Side-chain replacements in a nanobody directed at a DUF1918 protein

The target was a DUF1918 domain-containing protein from Actinomycetes.

Target sequence: MRAAVGDLIVSRPAVVGGHVREGVVVELRHPDGQPPFVVEWSDTGERTLVFPGPDTKVERHAEGSGA

Starting nanobody, numbered sequentially along the chain: QVQLVESGGGLVQAGGSLRLSCAVSGRSISDYAIGWFRQAPGKEREFVAGILWSGGGSYVADSAKGRFTISRDNAKNSVYLQMDSLKPEDTALYYCAAEPIRPDYMNLEEKSYDYWGQGTQVTVSS

The two are predicted to dock like this:
Amino acid sequence: MRAAVGDLIVSRPAVVGGHVREGVVVELRHPDGQPPFVVEWSDTGERTLVFPGPDTKVERHAEGSGA
Amino acid sequence: QVQLVESGGGLVQAGGSLRLSCAVSGRSISDYAIGWFRQAPGKEREFVAGILWSGGGSYVADSAKGRFTISRDNAKNSVYLQMDSLKPEDTALYYCAAEPIRPDYMNLEEKSYDYWGQGTQVTVSS
């Protein structure tokens, strides 16, 4: 998995009844976007350094089309 | 309440091996993500390896990749860190830590972990 600054991180719960957590990649530890990366979580605003699990997705955030 | 007790530390020659154990009481380890951290003298505590709940993955930090293996035994409610090809730079106080199960990721920063063991010393002589 690779990410860029501004990408959306969507982590699914590991347990029944848990909640999806969403955040934005705000910093990379590797220039090529390999994990780990710093995520700013939308629910708390906190920044944490994370390694994604197999059910975590990276979604391209920016609509950087054309101008 | 969760309590963690590390064991298995000691003095070992460079190139040697140690196996650290983290015994968890009060709750099942399947309810937590478990990580190993270490702190060398004069340095900040750093993530070494972590294991996600049953059926999930594990991660070993780049500095230990290929040398350390993390595993769990749900029946004994324990997590293990097998350390092979030890180097003097691996000398540190090793802690296991737990955070409640959350979304599918591991935190690599100590501030995210709610429960900590007392630490076990690993010393690697050259």

All structures and effects described here are unverified predictions from a structural model, not measurements.

Candidate 1 carried E109->D in CDR3, which left predicted affinity about as it was. The shorter acid kept the contact with target L49 and added a hydrogen bond to its backbone, while binder N107 formed one with target T48. These bonds brought no evident benefit, and the starting design remained the parent sequence.

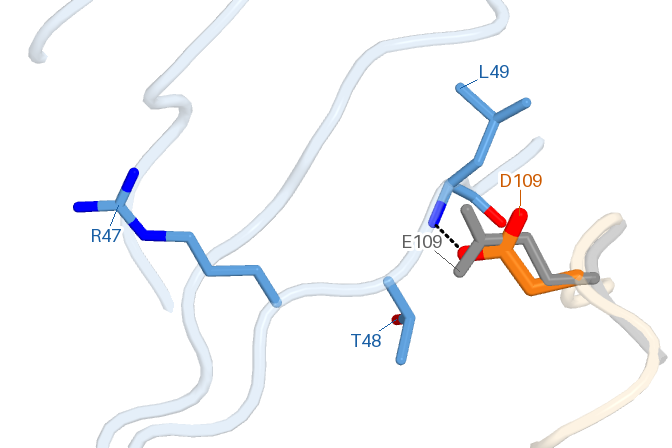
E109->D beside target R47, T48 and L49, with the old side chain gray, the new one orange and target residues blue. In every panel, a dashed line is a polar contact in that particular model; a bond that most other predictions lack is treated as absent in the text.

With L52->E in CDR2, candidate 2 was predicted to hold the target less firmly. The leucine had only grazed target G53 and P54, and the variant could not be placed reliably. A charge may be poorly accommodated beside this uncharged stretch, although such slight contacts explained little. The replacement was dropped.

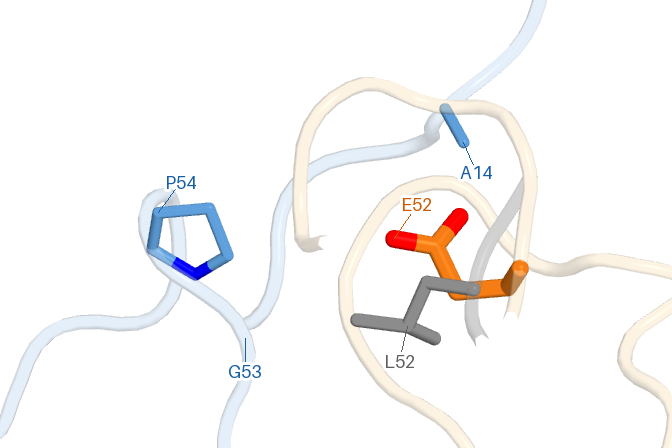
L52->E near target A14, G53 and P54, with the variant laid onto the earlier design's pose.

In candidate 3, P103->S in CDR3 raised predicted binding. Proline had rested against target R21, whereas serine hydrogen-bonded to the backbone of target H19. Binder R102 also paired its backbone with H19, though binder Y105 lost contact with target S11. Removing the rigid proline ring may have let the loop settle differently against the target. This became the parent sequence.

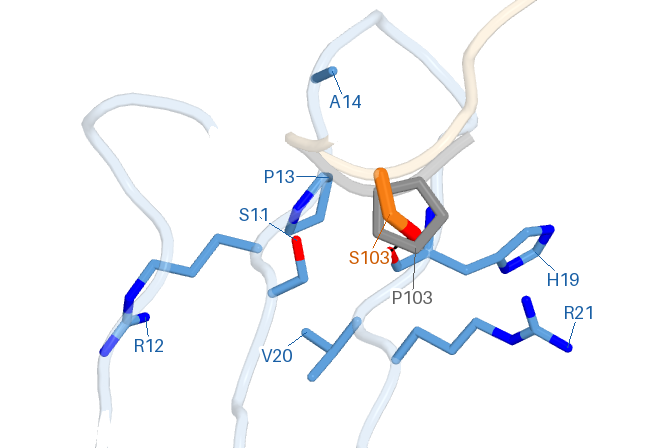
P103->S among target S11 to A14 and H19 to R21.

Candidate 4 introduced Y105->F in CDR3, and the modelled hold became looser. Tyrosine had hydrogen-bonded to target R21 and lain against R21, W41 and V50. Phenylalanine kept W41 and V50 and reached target S11, but lost R21. The bonds from binder R102 and S103 to target H19 also disappeared, as did the packing of binder M106 against target F51. Since only a hydroxyl had been removed, that group probably helped position the loop. Tyrosine was retained.

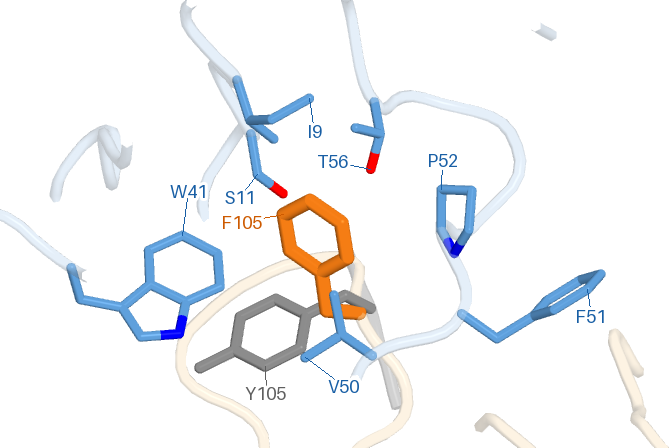
Y105->F near target S11, W41, V50 and F51.

Candidate 5 combined D104->F and L108->N in CDR3, which greatly weakened predicted affinity and left no dependable binding arrangement. Binder D104 had paired its backbone with target R12 and G53 and hydrogen-bonded to the backbones of target D55 and T56. Binder L108 had nestled against target P36, L49, V50 and F51. A bulky ring in a polar site and an amide on a hydrophobic patch were both plausible causes, but could not be separated. Neither was kept.

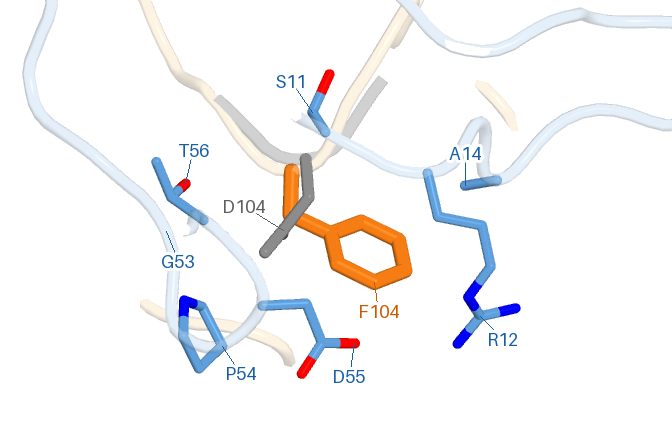
D104->F near target R12, G53, D55 and T56.

With D31->S in CDR1 and Y105->R in CDR3, candidate 6 was predicted to hold the target far less firmly. Binder D31 had made no lasting contact, and the variant's placement was uncertain. Arginine at binder position 105 was the likelier cause, since it removed the ring that lay against target W41 and V50 and could repel target R21, but it was not tested alone. Both replacements were discarded.

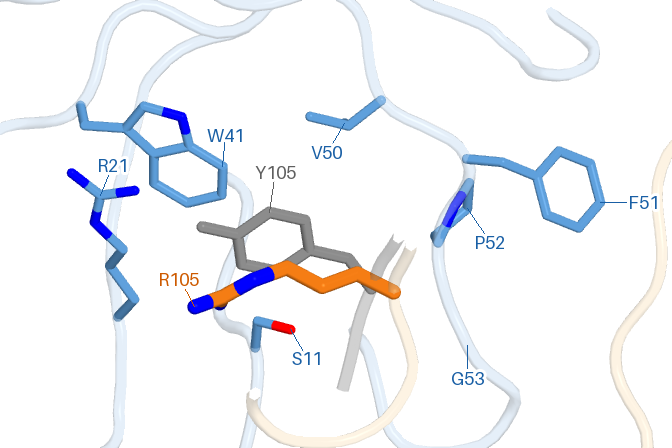
Y105->R near target R21, W41 and V50, with the variant laid onto the earlier design's pose.

In candidate 7, Y59->V in CDR2 lowered predicted binding. Tyrosine had touched target P36 and F51, while valine reached only F51. Binder I101 gained contact with target V15, and binder D104 gained a hydrogen bond to the target R12 backbone but lost one to T56, along with its packing against D55. These scattered changes did not identify a cause, and the parent sequence stood.

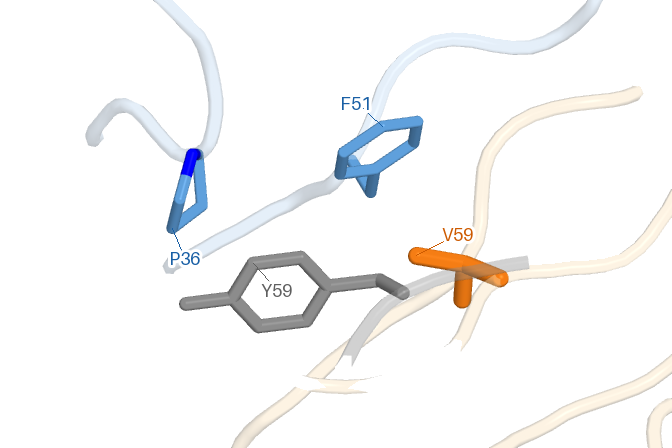
Y59->V beside target P36 and F51.

Candidate 8 introduced D31->Y in CDR1, and the modelled hold was neither tighter nor looser. Neither side chain touched the target consistently, which probably explained why exchanging an acid for a large ring mattered so little. It was not carried forward.

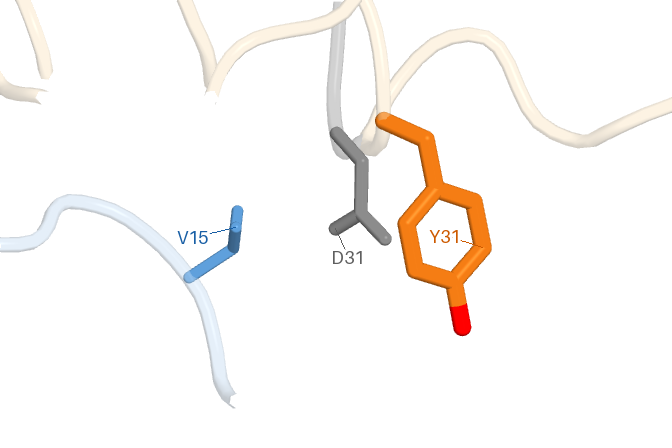
D31->Y with target V15 nearby.

Candidate 9 paired S103->Y with Y113->F, both in CDR3, and improved predicted affinity. Binder Y103 lay against target P13 and R21, whose ring and long side chain offer suitable surfaces for an aromatic group. The bonds from binder positions 102 and 103 to target H19 were lost, as was the packing of binder Y105 against target R21 and of binder L108 against target V50. Binder L52 and N107 gained contact with target F51 and T48, respectively. Position 113 made no stable contact with either residue, so Y103 was the more probable contributor, although it was not isolated. Both replacements entered the parent sequence.

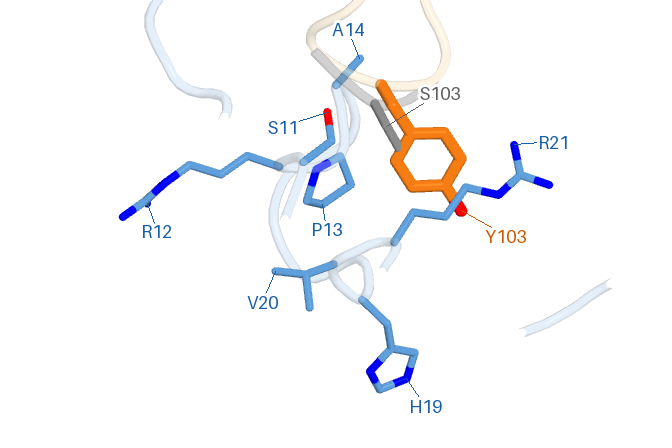
S103->Y near target S11, P13, H19 and R21.

With Y105->L, candidate 10 was predicted to hold the target much less firmly. The parent's tyrosine had hydrogen-bonded to target R21 while resting against W41 and V50, and the leucine variant had no reliable placement. Together with the phenylalanine result, this suggested that hydrophobicity was insufficient and that the site favored both ring and hydroxyl. Tyrosine again stayed.

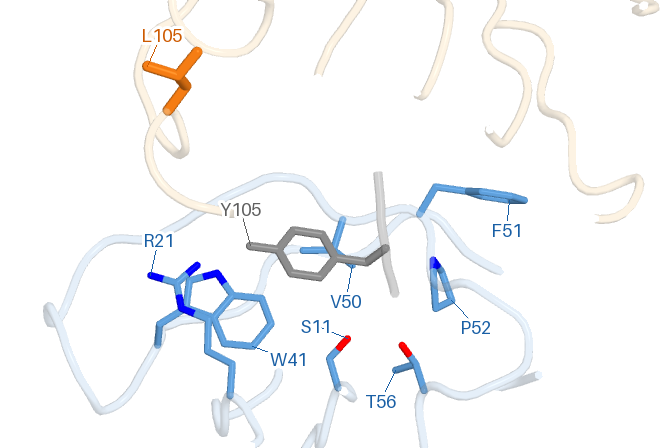
Y105->L near target R21, W41 and V50, with the variant laid onto the earlier design's pose.

In candidate 11, N107->I in CDR3 raised predicted binding. Both side chains touched target T48. With isoleucine present, binder Y103 also reached target S11, and binder E109 gained contact with T48 and a hydrogen bond to the target L49 backbone. The slightly larger side chain may have seated the loop better along this target strand. This candidate became the parent sequence.

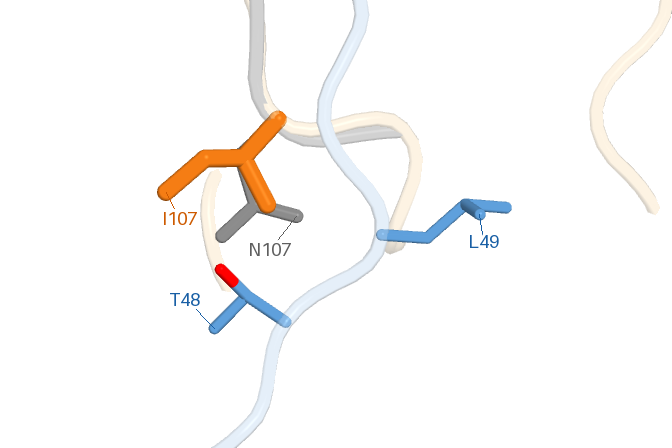
N107->I beside target T48 and L49.

Candidate 12 introduced Y59->D, and the modelled hold stayed about the same. Like valine earlier, aspartate kept target F51 and lost P36, so losing P36 was not in itself a sufficient explanation for the valine result. The parent sequences differed, and the contacts left the contrast unresolved. The replacement was not adopted.

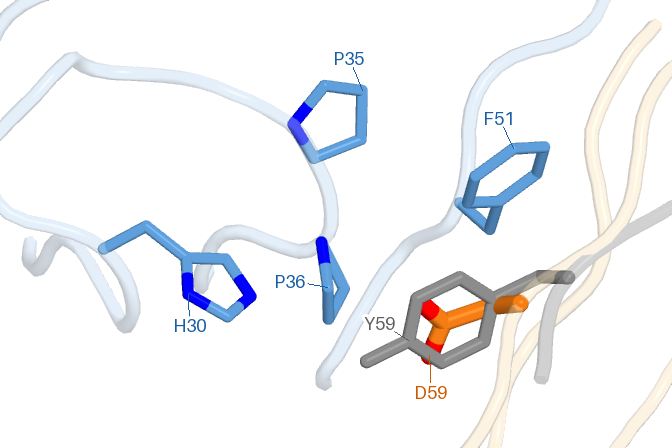
Y59->D near target H30, P35, P36 and F51.

Candidate 13 combined L52->H in CDR2 with Y103->H in CDR3, which sharply weakened predicted affinity. Binder position 52 moved from target F51 to G53 and P54. Binder H103 kept target R21 and hydrogen-bonded to the H19 backbone, but gave up the tyrosine's contacts with S11 and P13. Binder D104 lost the bonds from its backbone to target R12 and T56, although its side chain gained one to T56. The smaller ring at 103 may have supported the loop less well, but either replacement could have been responsible. Both were dropped.

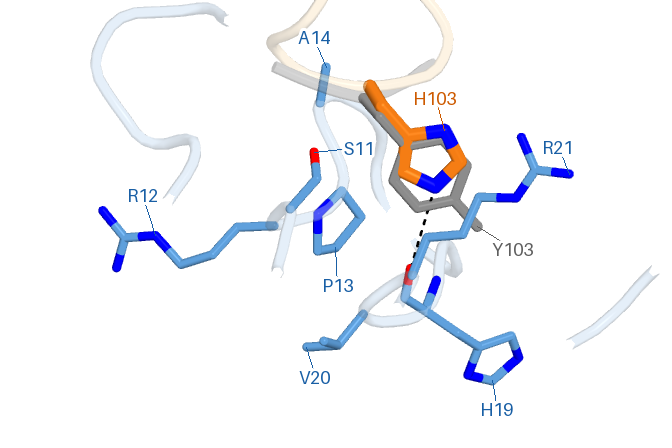
Y103->H near target S11, P13, H19 and R21.

With G55->E in CDR2, candidate 14 was predicted to hold the target about as firmly. Glycine and glutamate each only brushed target P54, so the added charge apparently found no partner. The parent sequence was unchanged.

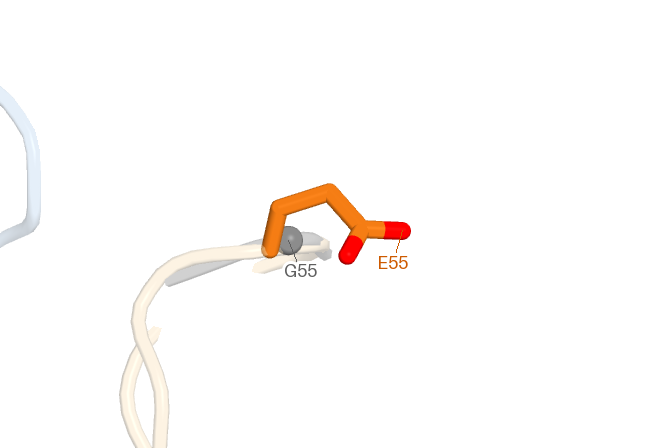
G55->E, with no target residue close enough to be drawn.

In candidate 15, I107->Q kept predicted binding steady. Glutamine preserved the contact with target T48 and added a hydrogen bond to it, while binder L108 lost contact with target F51. Because isoleucine and glutamine are both larger than asparagine, coverage of T48 may have mattered more than polarity. Isoleucine was retained.

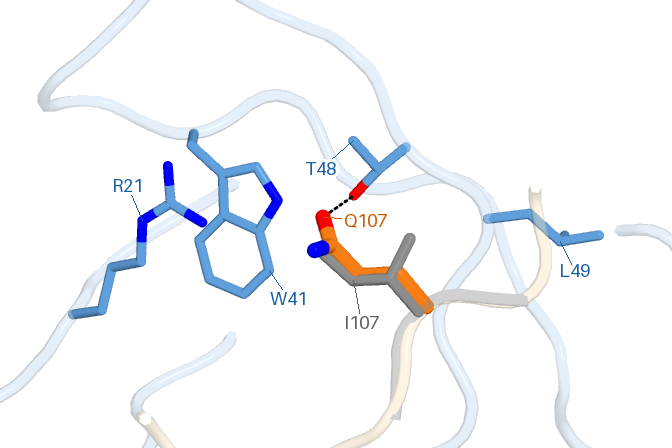
I107->Q near target R21, W41, T48 and L49.

Candidate 16 introduced G55->R and E109->D, and the modelled hold was essentially unchanged. Binder R55 merely skimmed target P54. Binder D109 kept its contact with target T48 and its bond to the L49 backbone but no longer packed against L49, and binder L52 lost target F51. The outcome agreed with the earlier tolerance at both positions, and neither replacement was kept.

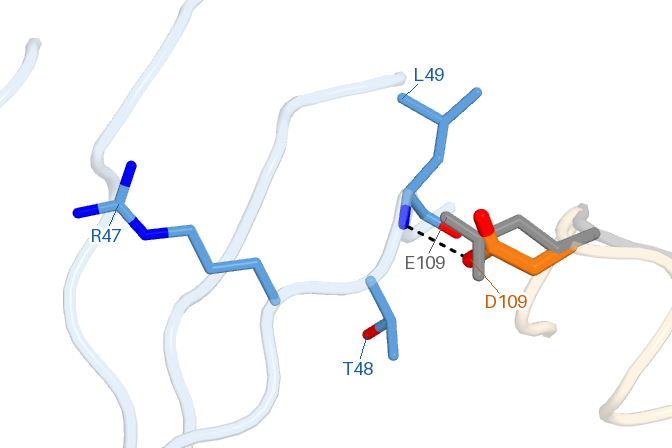
E109->D beside target R47, T48 and L49.

The best design overall was candidate 11, which differed from the start by P103->Y, N107->I and Y113->F. It was predicted to bind far better than the starting nanobody, with moderate confidence in the modelled interface.

Final sequence: QVQLVESGGGLVQAGGSLRLSCAVSGRSISDYAIGWFRQAPGKEREFVAGILWSGGGSYVADSAKGRFTISRDNAKNSVYLQMDSLKPEDTALYYCAAEPIRYDYMILEEKSFDYWGQGTQVTVSS

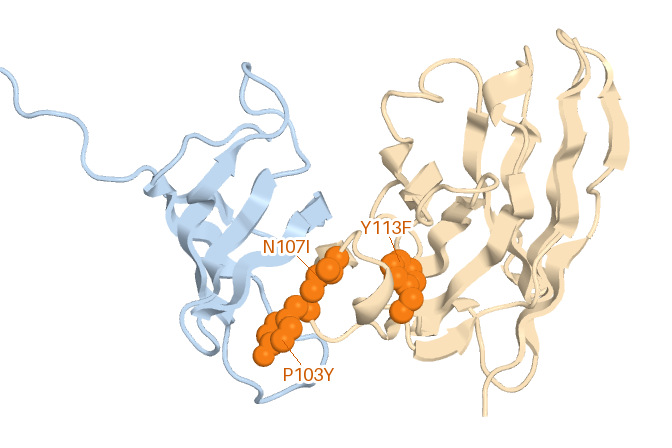
The whole final complex, with the target pale blue, the binder pale orange and side chains that differ from the start as orange spheres.

The predictions favored an interface carried by CDR3, with binder R102, D104, M106 and L108 pairing their backbones with target A14, R12 and G53, F51, and L49, respectively. Tyrosine at binder position 105 was the clearest side-chain preference, placing a ring against target W41 and V50 and a hydroxyl toward R21. Position 103 fared best with tyrosine against target P13 and R21, introduced alongside F113, and position 107 with isoleucine or glutamine over target T48. The results also supported keeping a small hydrogen-bond acceptor at 104, despite the like charge of target D55, and a hydrophobic side chain at 108 against target P36, L49 and F51, although these were only replaced together. Binder L52 and Y59 added contacts with target F51, while positions 31, 55 and 109 tolerated the single replacements tried. The predictions argued against removing the ring or hydroxyl at 105, glutamate at 52, valine at 59 and histidines at 52 and 103 together, and an added hydrogen bond did not by itself ensure better modelled binding.